# Side-chain swaps in a minibinder for a bacterial TPM domain-containing protein

Target sequence: MQPSDFFSTEQKDQILDAIRQAELNTSGEIRIHLDKHCKGDVMDRAAYLFEKLGMHKTNLRNGVLFYLAIDDHTFAILGDAGINAVVGDDYWDNIKDVMAERFREGDFAGGLSRAIMMAGEQLKQHFPYSPDDVNELPDEISFGESSKKS

Starting minibinder, 93 residues: MSLEELEKEFDKLLSRASVPPKTATDPPEDPEAKKFFEMMRKLSKAVGKVLLRRKKARLNGDTSEETRKYFKEQYKELIEGIKEFLKKRDKRR

Here is the predicted structure of the unmutated complex.
Amino acid sequence: MQPSDFFSTEQKDQILDAIRQAELNTSGEIRIHLDKHCKGDVMDRAAYLFEKLGMHKTNLRNGVLFYLAIDDHTFAILGDAGINAVVGDDYWDNIKDVMAERFREGDFAGGLSRAIMMAGEQLKQHFPYSPDDVNELPDEISFGESSKKS
Amino acid sequence: MSLEELEKEFDKLLSRASVPPKTATDPPEDPEAKKFFEMMRKLSKAVGKVLLRRKKARLNGDTSEETRKYFKEQYKELIEGIKEFLKKRDKRR
Repeated sequence: MQPSDFFSTEQKDQILDAIRQAELNTSGEIRIHLDKHCKGDVMDRAAYLFEKLGMHKTNLRNGVLFYLAIDDHTFAILGDAGINAVVGDDYWDNIKDVMAERFREGDFAGGLSRAIMMAGEQLKQHFPYSPDDVNELPDEISFGESSKKS
Repeated sequence: MSLEELEKEFDKLLSRASVPPKTATDPPEDPEAKKFFEMMRKLSKAVGKVLLRRKKARLNGDTSEETRKYFKEQYKELIEGIKEFLKKRDKRR
């Protein structure tokens, strides 16, 4: 099955609504990438995807990537240079702990949505922006392919 | 190199490089991996500070010699750091 089937339509809408709300008041960009499995180190995979998805191309280096490998039960959160200049070292660990707690309860979409809103509060505080352009963004979730070829 | 040339080289290197500071996941067990990600974190913080200060200087119209000297020094250091990071990253891939 495709990675796009990991969440129900309702769960996808919940996550997309969280992204739209988190981006509404900031120039920062939030993206989600879902894999079935993570080959190799999760930090290396997340950093590669951050580059591949062009997340580093914001003027203020304020992109955030949430990476999940669903069947491996692992995830990573990656914030760009502009965010890390203004947040404390523990901030990303705090978001990680909130996600992990919800995931242990089986609420993956809720945990992800909460973490997205937490990142959005930091983006709003440090990178405020008029929301008009953000409201028309397409889906902010990308999916890894599990097959080598079709 | 002039300030303008250093700034262009800095921006060019950043467009090639995802220099993210941290993934929030299980810590690496390998000491060399731990060192690499700590270098990445420090570099990302330094880059972010320069970008934010550059935004502020541009908004305020600050073209003073003091500000130009600051950015010239910072771009020189960061260009070297980014090149070292890219070399080590490519070894890991």

The site on the target, a bacterial TPM domain-containing protein, comprised a strand running from H73 to G79 and the helices and loops around it. The binder laid residues 20 to 25 along this strand, set its second helix against target M43, R61 and A81, and reached target D44 and E51 with arginines near its C terminus.

All structures and changes in binding described here were computed, and none was checked by experiment. Each variant carried one swap and was compared with the running best, initially the starting design.

## R to K at position 92

This variant was a poorer predicted binder and was set aside. Binder R92, in the third helix, had formed a salt bridge with target D44, whereas the lysine variant could not be placed reliably on the target. Since the charge was preserved, arginine's reach or its broad guanidinium group may have mattered.

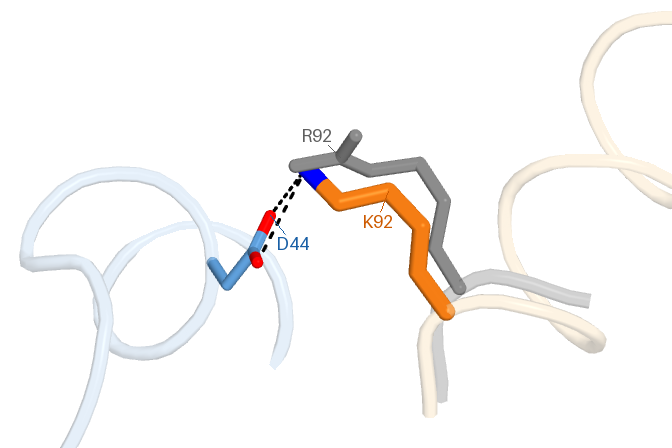
R to K at position 92 beside target D44, with the old side chain gray, the new one orange and the target blue. Here and below, any dashes link polar atoms that lie close in one sampled model; some don't hold up in repeat predictions, and the text doesn't count them.

## P to K at position 20

Computed binding went down, so proline stayed. Binder P20, in the loop before the strand, had rested against target L78. The lysine variant had no dependable binding geometry, perhaps because a flexible, charged chain was a poor substitute for a rigid, nonpolar ring.

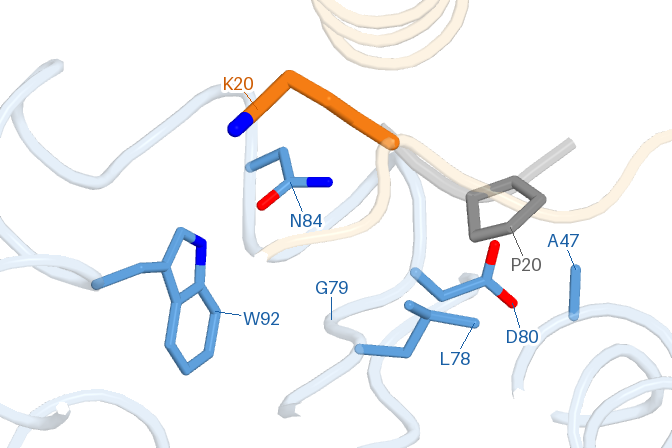
P to K at position 20, with target residues including A47, L78 and G79.

## L to I at position 14

Predicted binding was essentially unchanged, and leucine was retained. In the first helix, binder L14 had only grazed target H56 and R61. Isoleucine brought a backbone hydrogen bond to R61, and binder K22 met target W92, but these additions gave no clear advantage.

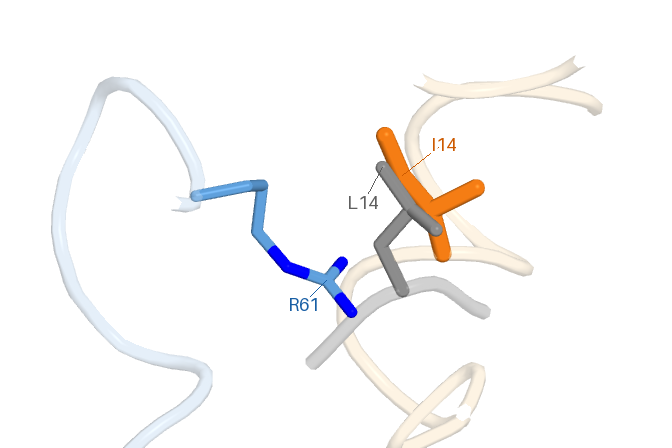
L to I at position 14, with target R61.

## G to A at position 48

The swap gave a poorer predicted binder and was dropped. Binder G48, in the second helix, lay just within reach of target A81, G82 and A85. With alanine, the modelled complex became uncertain, possibly because there was too little room for a methyl group.

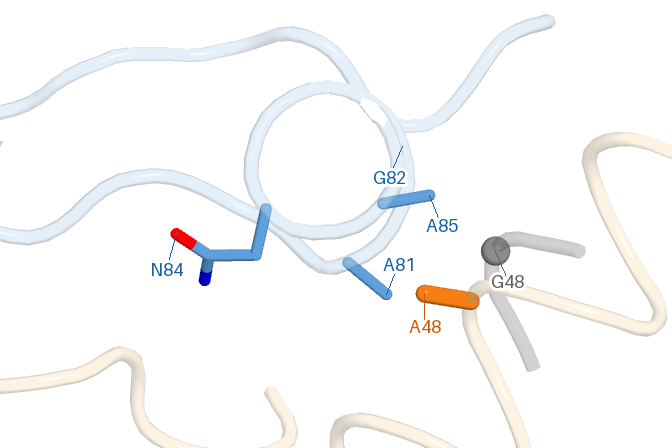
G to A at position 48, with target A81, G82, N84 and A85.

## L to S at position 51

Computed binding fell, and leucine was kept. Binder L51 had leaned from the second helix onto target R61, while the serine variant found no convincing placement. Arginine has a hydrocarbon stem, which leucine probably covered better than a short, polar side chain could.

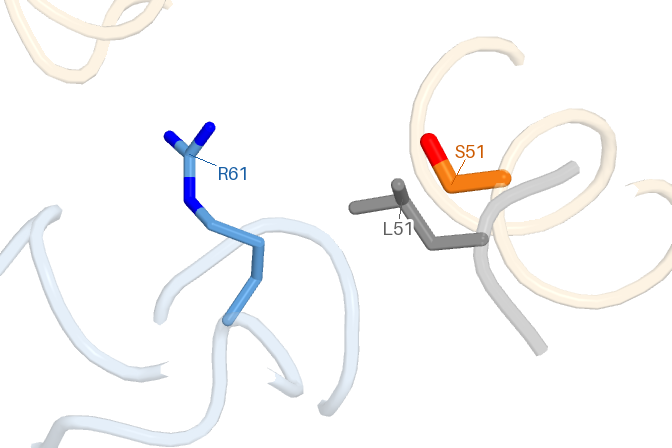
L to S at position 51, with target R61.

## P to N at position 21

This variant was a better predicted binder and became the running best. In the binder's strand, P21 had touched target G79, D80 and N84. Asparagine kept the N84 contact, and its backbone hydrogen-bonded to that of G79. Farther along, binder A24 met target M43, and binder T25 gained packing and a backbone-to-backbone hydrogen bond with target F75.

Proline lacks a backbone NH and restricts the shape of the chain. Removing it probably let the binder's strand pair more fully with the target's.

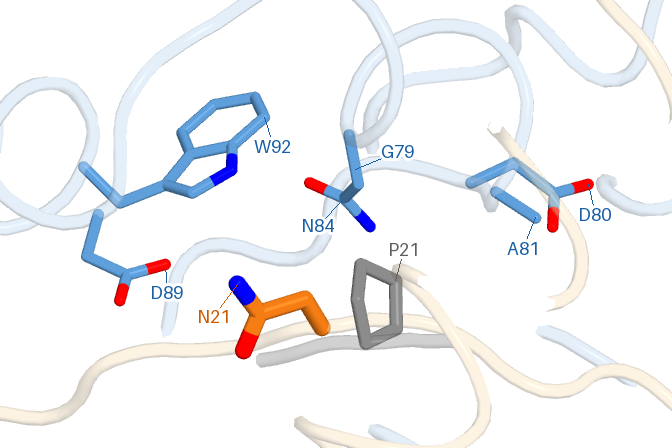
P to N at position 21, with target residues including G79, D80 and N84.

## T to S at position 25

Computed binding held about level, so threonine remained. Just past the strand, binder T25 had packed and hydrogen-bonded with target T74 and F75, whereas serine only brushed target F75 and K96. The contacts did not explain why this loss cost so little.

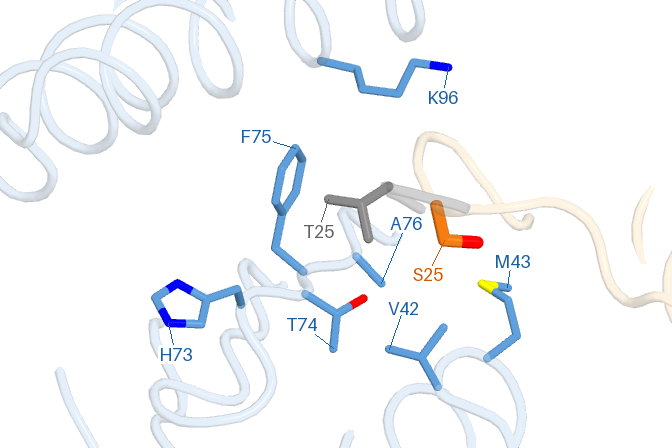
T to S at position 25, with target residues including T74, F75 and K96.

## T to R at position 23

The result was a poorer predicted binder, which was discarded. Binder T23 had paired its backbone with target I77, hydrogen-bonded to target D93 and nestled against target I77, W92 and K96. Arginine lay against target M43 instead. Binder A24 shifted from M43 to I77 and K96, and binder T25 lost its backbone pairing with target F75. The long side chain apparently could not use threonine's niche and disturbed the alignment of the strand.

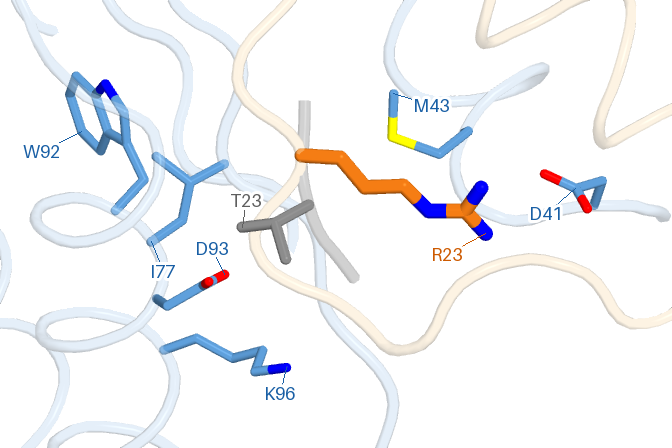
T to R at position 23, with target residues including M43, I77, W92 and D93.

## G to A at position 48, with N21 in place

Computed binding went down sharply, and glycine stayed. Binder G48 again skimmed target A81, G82 and A85, and alanine again left the complex without a reliable model. A loss in both backgrounds supported the inference that the helix passed too near the target to accommodate a side chain here.

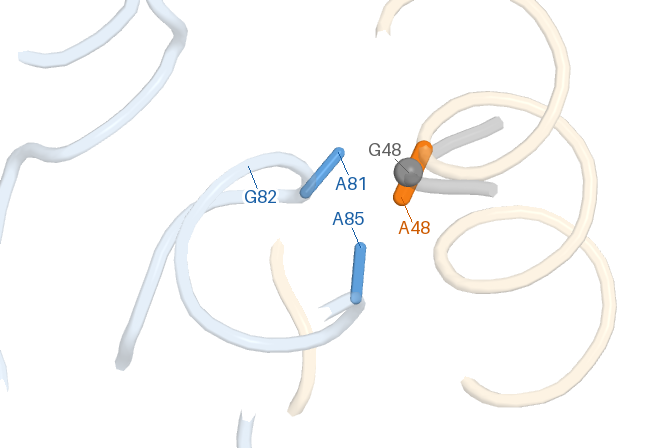
G to A at position 48, with target A81, G82 and A85.

## R to H at position 92

Histidine made a poorer predicted binder and was not kept. The salt bridge from binder R92 to target D44 disappeared, with no lasting contact in its place. Binder S18 and A24 also parted from target H56 and M43, respectively, and binder T25 lost its backbone bond to target F75. Histidine is shorter and mostly neutral. Together with the lysine result, this suggested a need for arginine's shape as well as its charge.

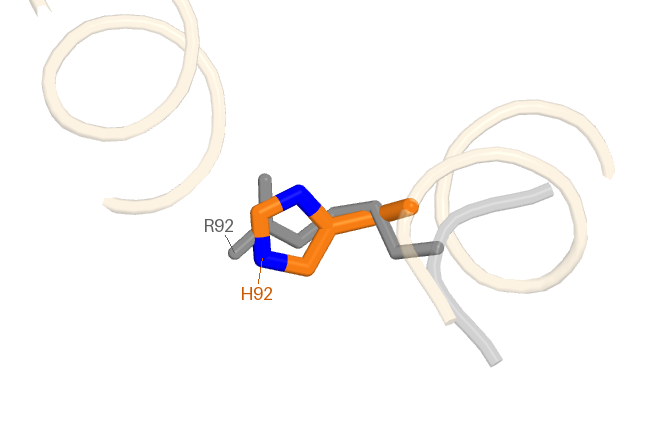
R to H at position 92, with the old binder laid onto the new pose and no target residue near enough to draw.

## R to Y at position 93

Computed binding declined, leaving the running best as it was. The binder's terminal R93 had touched target Y48 and formed a salt bridge with target E51, while tyrosine settled against target D44. Contacts along the strand also changed: binder K22 moved from target M43 to W92, and binder T23 did the reverse. This rearrangement may have contributed to the decline.

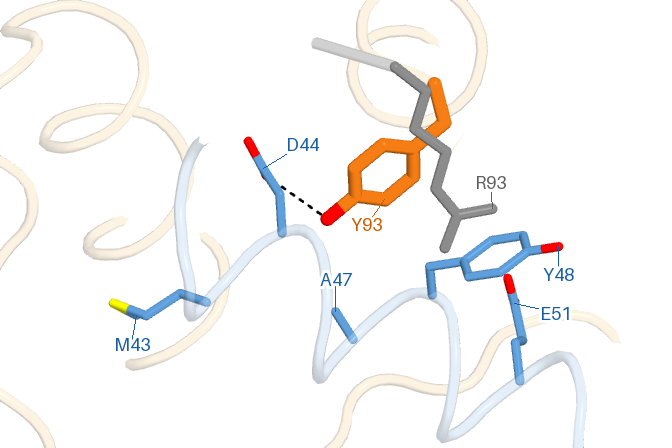
R to Y at position 93, with target residues including D44, Y48 and E51.

## K to V at position 22

This variant was a far better predicted binder and became the running best. In the strand, binder K22 had lain against target M43 and L78 and hydrogen-bonded to the M43 backbone. Valine kept the packing without that bond. Binder N21 moved from target N84 to W92, binder T23 gained packing against target D93, and binder R41 lost its salt bridge to target D89.

Valine is nonpolar, and its branched side chain favors a strand conformation. It probably suited the greasy surface of methionine and leucine well enough to outweigh the lost polar contacts.

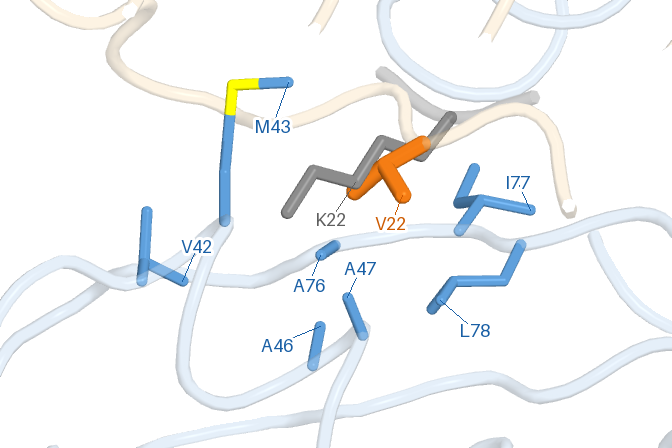
K to V at position 22, with target residues including M43, A46 and L78.

## N to Y at position 21

Predicted binding hardly moved, and asparagine was retained. Both residues paired with the backbone of target G79 and touched target W92, while binder T23 exchanged packing for a hydrogen bond at target D93. The similar results from such different side chains suggested that the backbone mattered most at position 21.

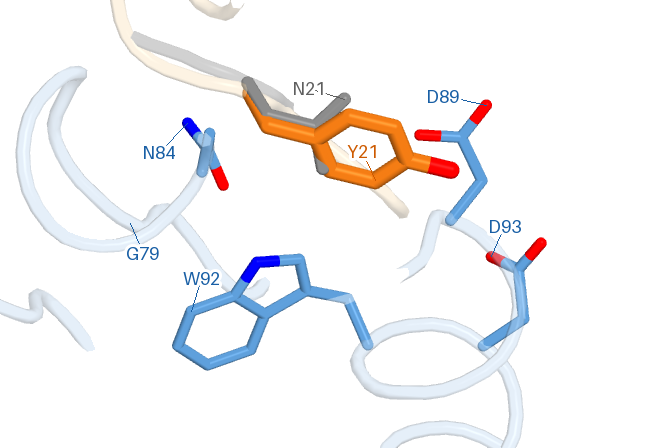
N to Y at position 21, with target residues including G79 and W92.

## V to I at position 19

Computed binding went up, making this variant the running best. In the loop before the strand, binder V19 had scarcely reached target D80 and A81. Isoleucine rested against A81, although binder S15 lost a backbone hydrogen bond to target H56. The extra carbon probably filled a small gap at the interface.

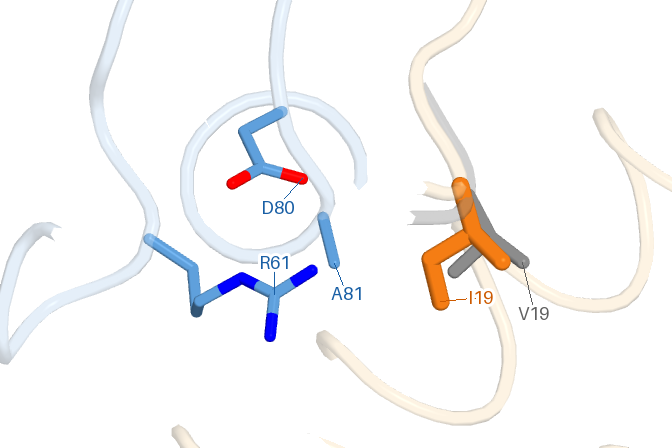
V to I at position 19, with target R61, D80 and A81.

## R to Q at position 93

The variant was a comparable predicted binder, and arginine stayed. Glutamine gave up the salt bridge to target E51 and found no stable partner. That bridge therefore seemed dispensable, and its loss alone was unlikely to explain the earlier tyrosine result.

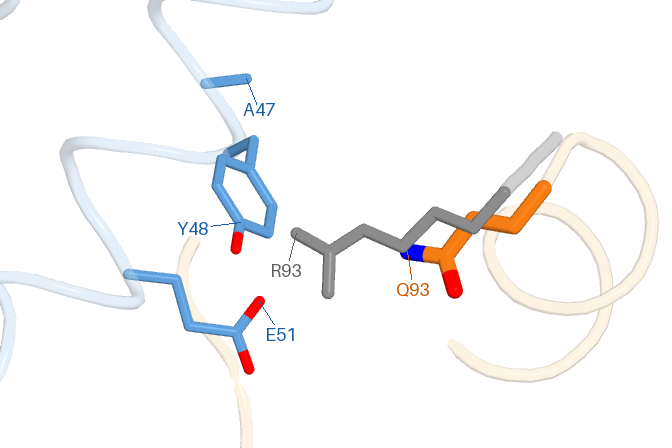
R to Q at position 93, with target A47, Y48 and E51.

## S to P at position 18

Computed binding stayed much the same, so the swap was not carried forward. Serine and proline both contacted target E51 and H56. This binder loop apparently tolerated a rigid ring and had little need for the hydroxyl group.

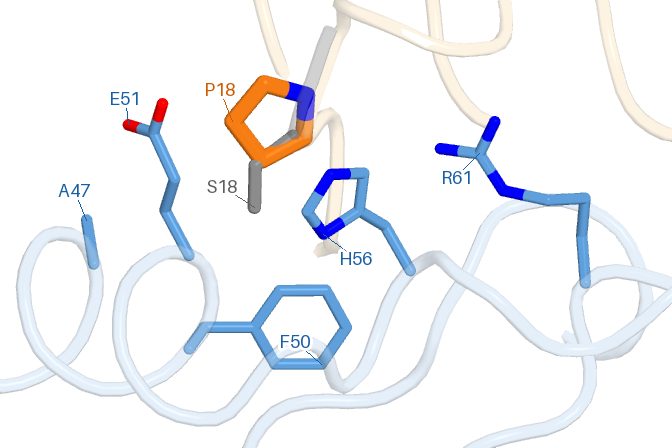
S to P at position 18, with target residues including E51 and H56.

## P to M at position 27

There was no clear change in predicted binding, and proline remained. Binder P27, in the loop after the strand, had made only glancing contact with target M43. Methionine packed against it more fully, but the added flexibility may have offset any benefit.

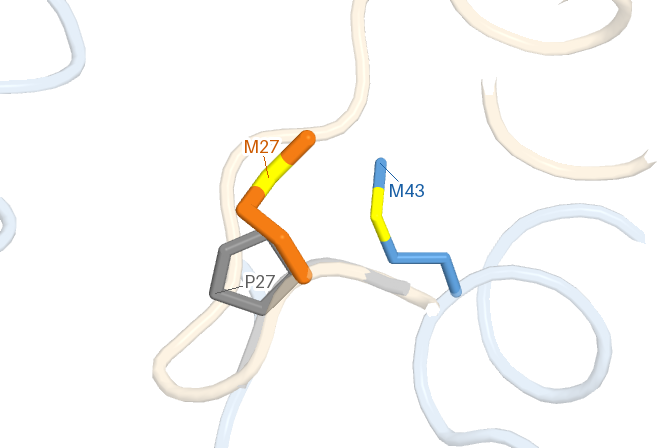
P to M at position 27, with target M43.

## The final design and what the target wants

The overall best combined V to I at position 19, P to N at position 21 and K to V at position 22. It was a far better predicted binder than the starting design, with a confidently modelled interface.

Final sequence: MSLEELEKEFDKLLSRASIPNVTATDPPEDPEAKKFFEMMRKLSKAVGKVLLRRKKARLNGDTSEETRKYFKEQYKELIEGIKEFLKKRDKRR

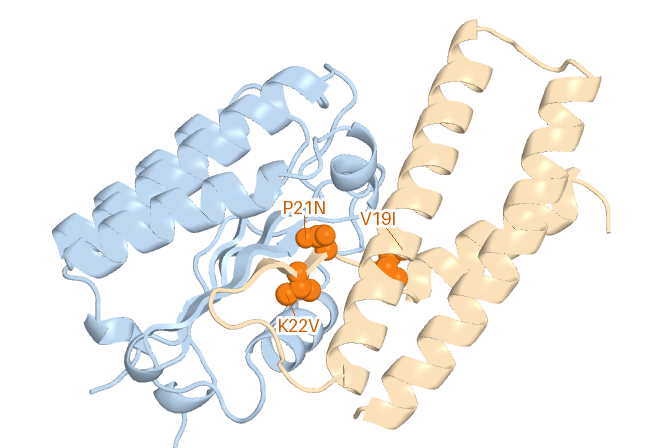
The final complex, with the target pale blue, the binder pale orange and the side chains changed from the start as orange spheres.

The predictions favored a binder strand whose backbone paired with target G79, I77 and F75 through positions 21, 23 and 25. Position 21 accepted asparagine or tyrosine, both of which offer the backbone NH that proline lacks. Position 23 preferred compact threonine to arginine, and position 25 accepted threonine or serine. Around this pairing, nonpolar side chains did best: binder I19 against target A81, binder P20 against target F50 and L78, and binder V22 against target M43 and L78.

In the binder's helices, the predictions favored glycine at 48, leucine at 51 against target R61, and arginine at 92 opposite target D44. Binder positions 14, 18 and 27 tolerated the swaps tried, and 93 tolerated glutamine. The choices to avoid were lysine at 20 or 22, proline at 21, arginine at 23, even a methyl side chain at 48, serine at 51, lysine or histidine at 92, and tyrosine at 93.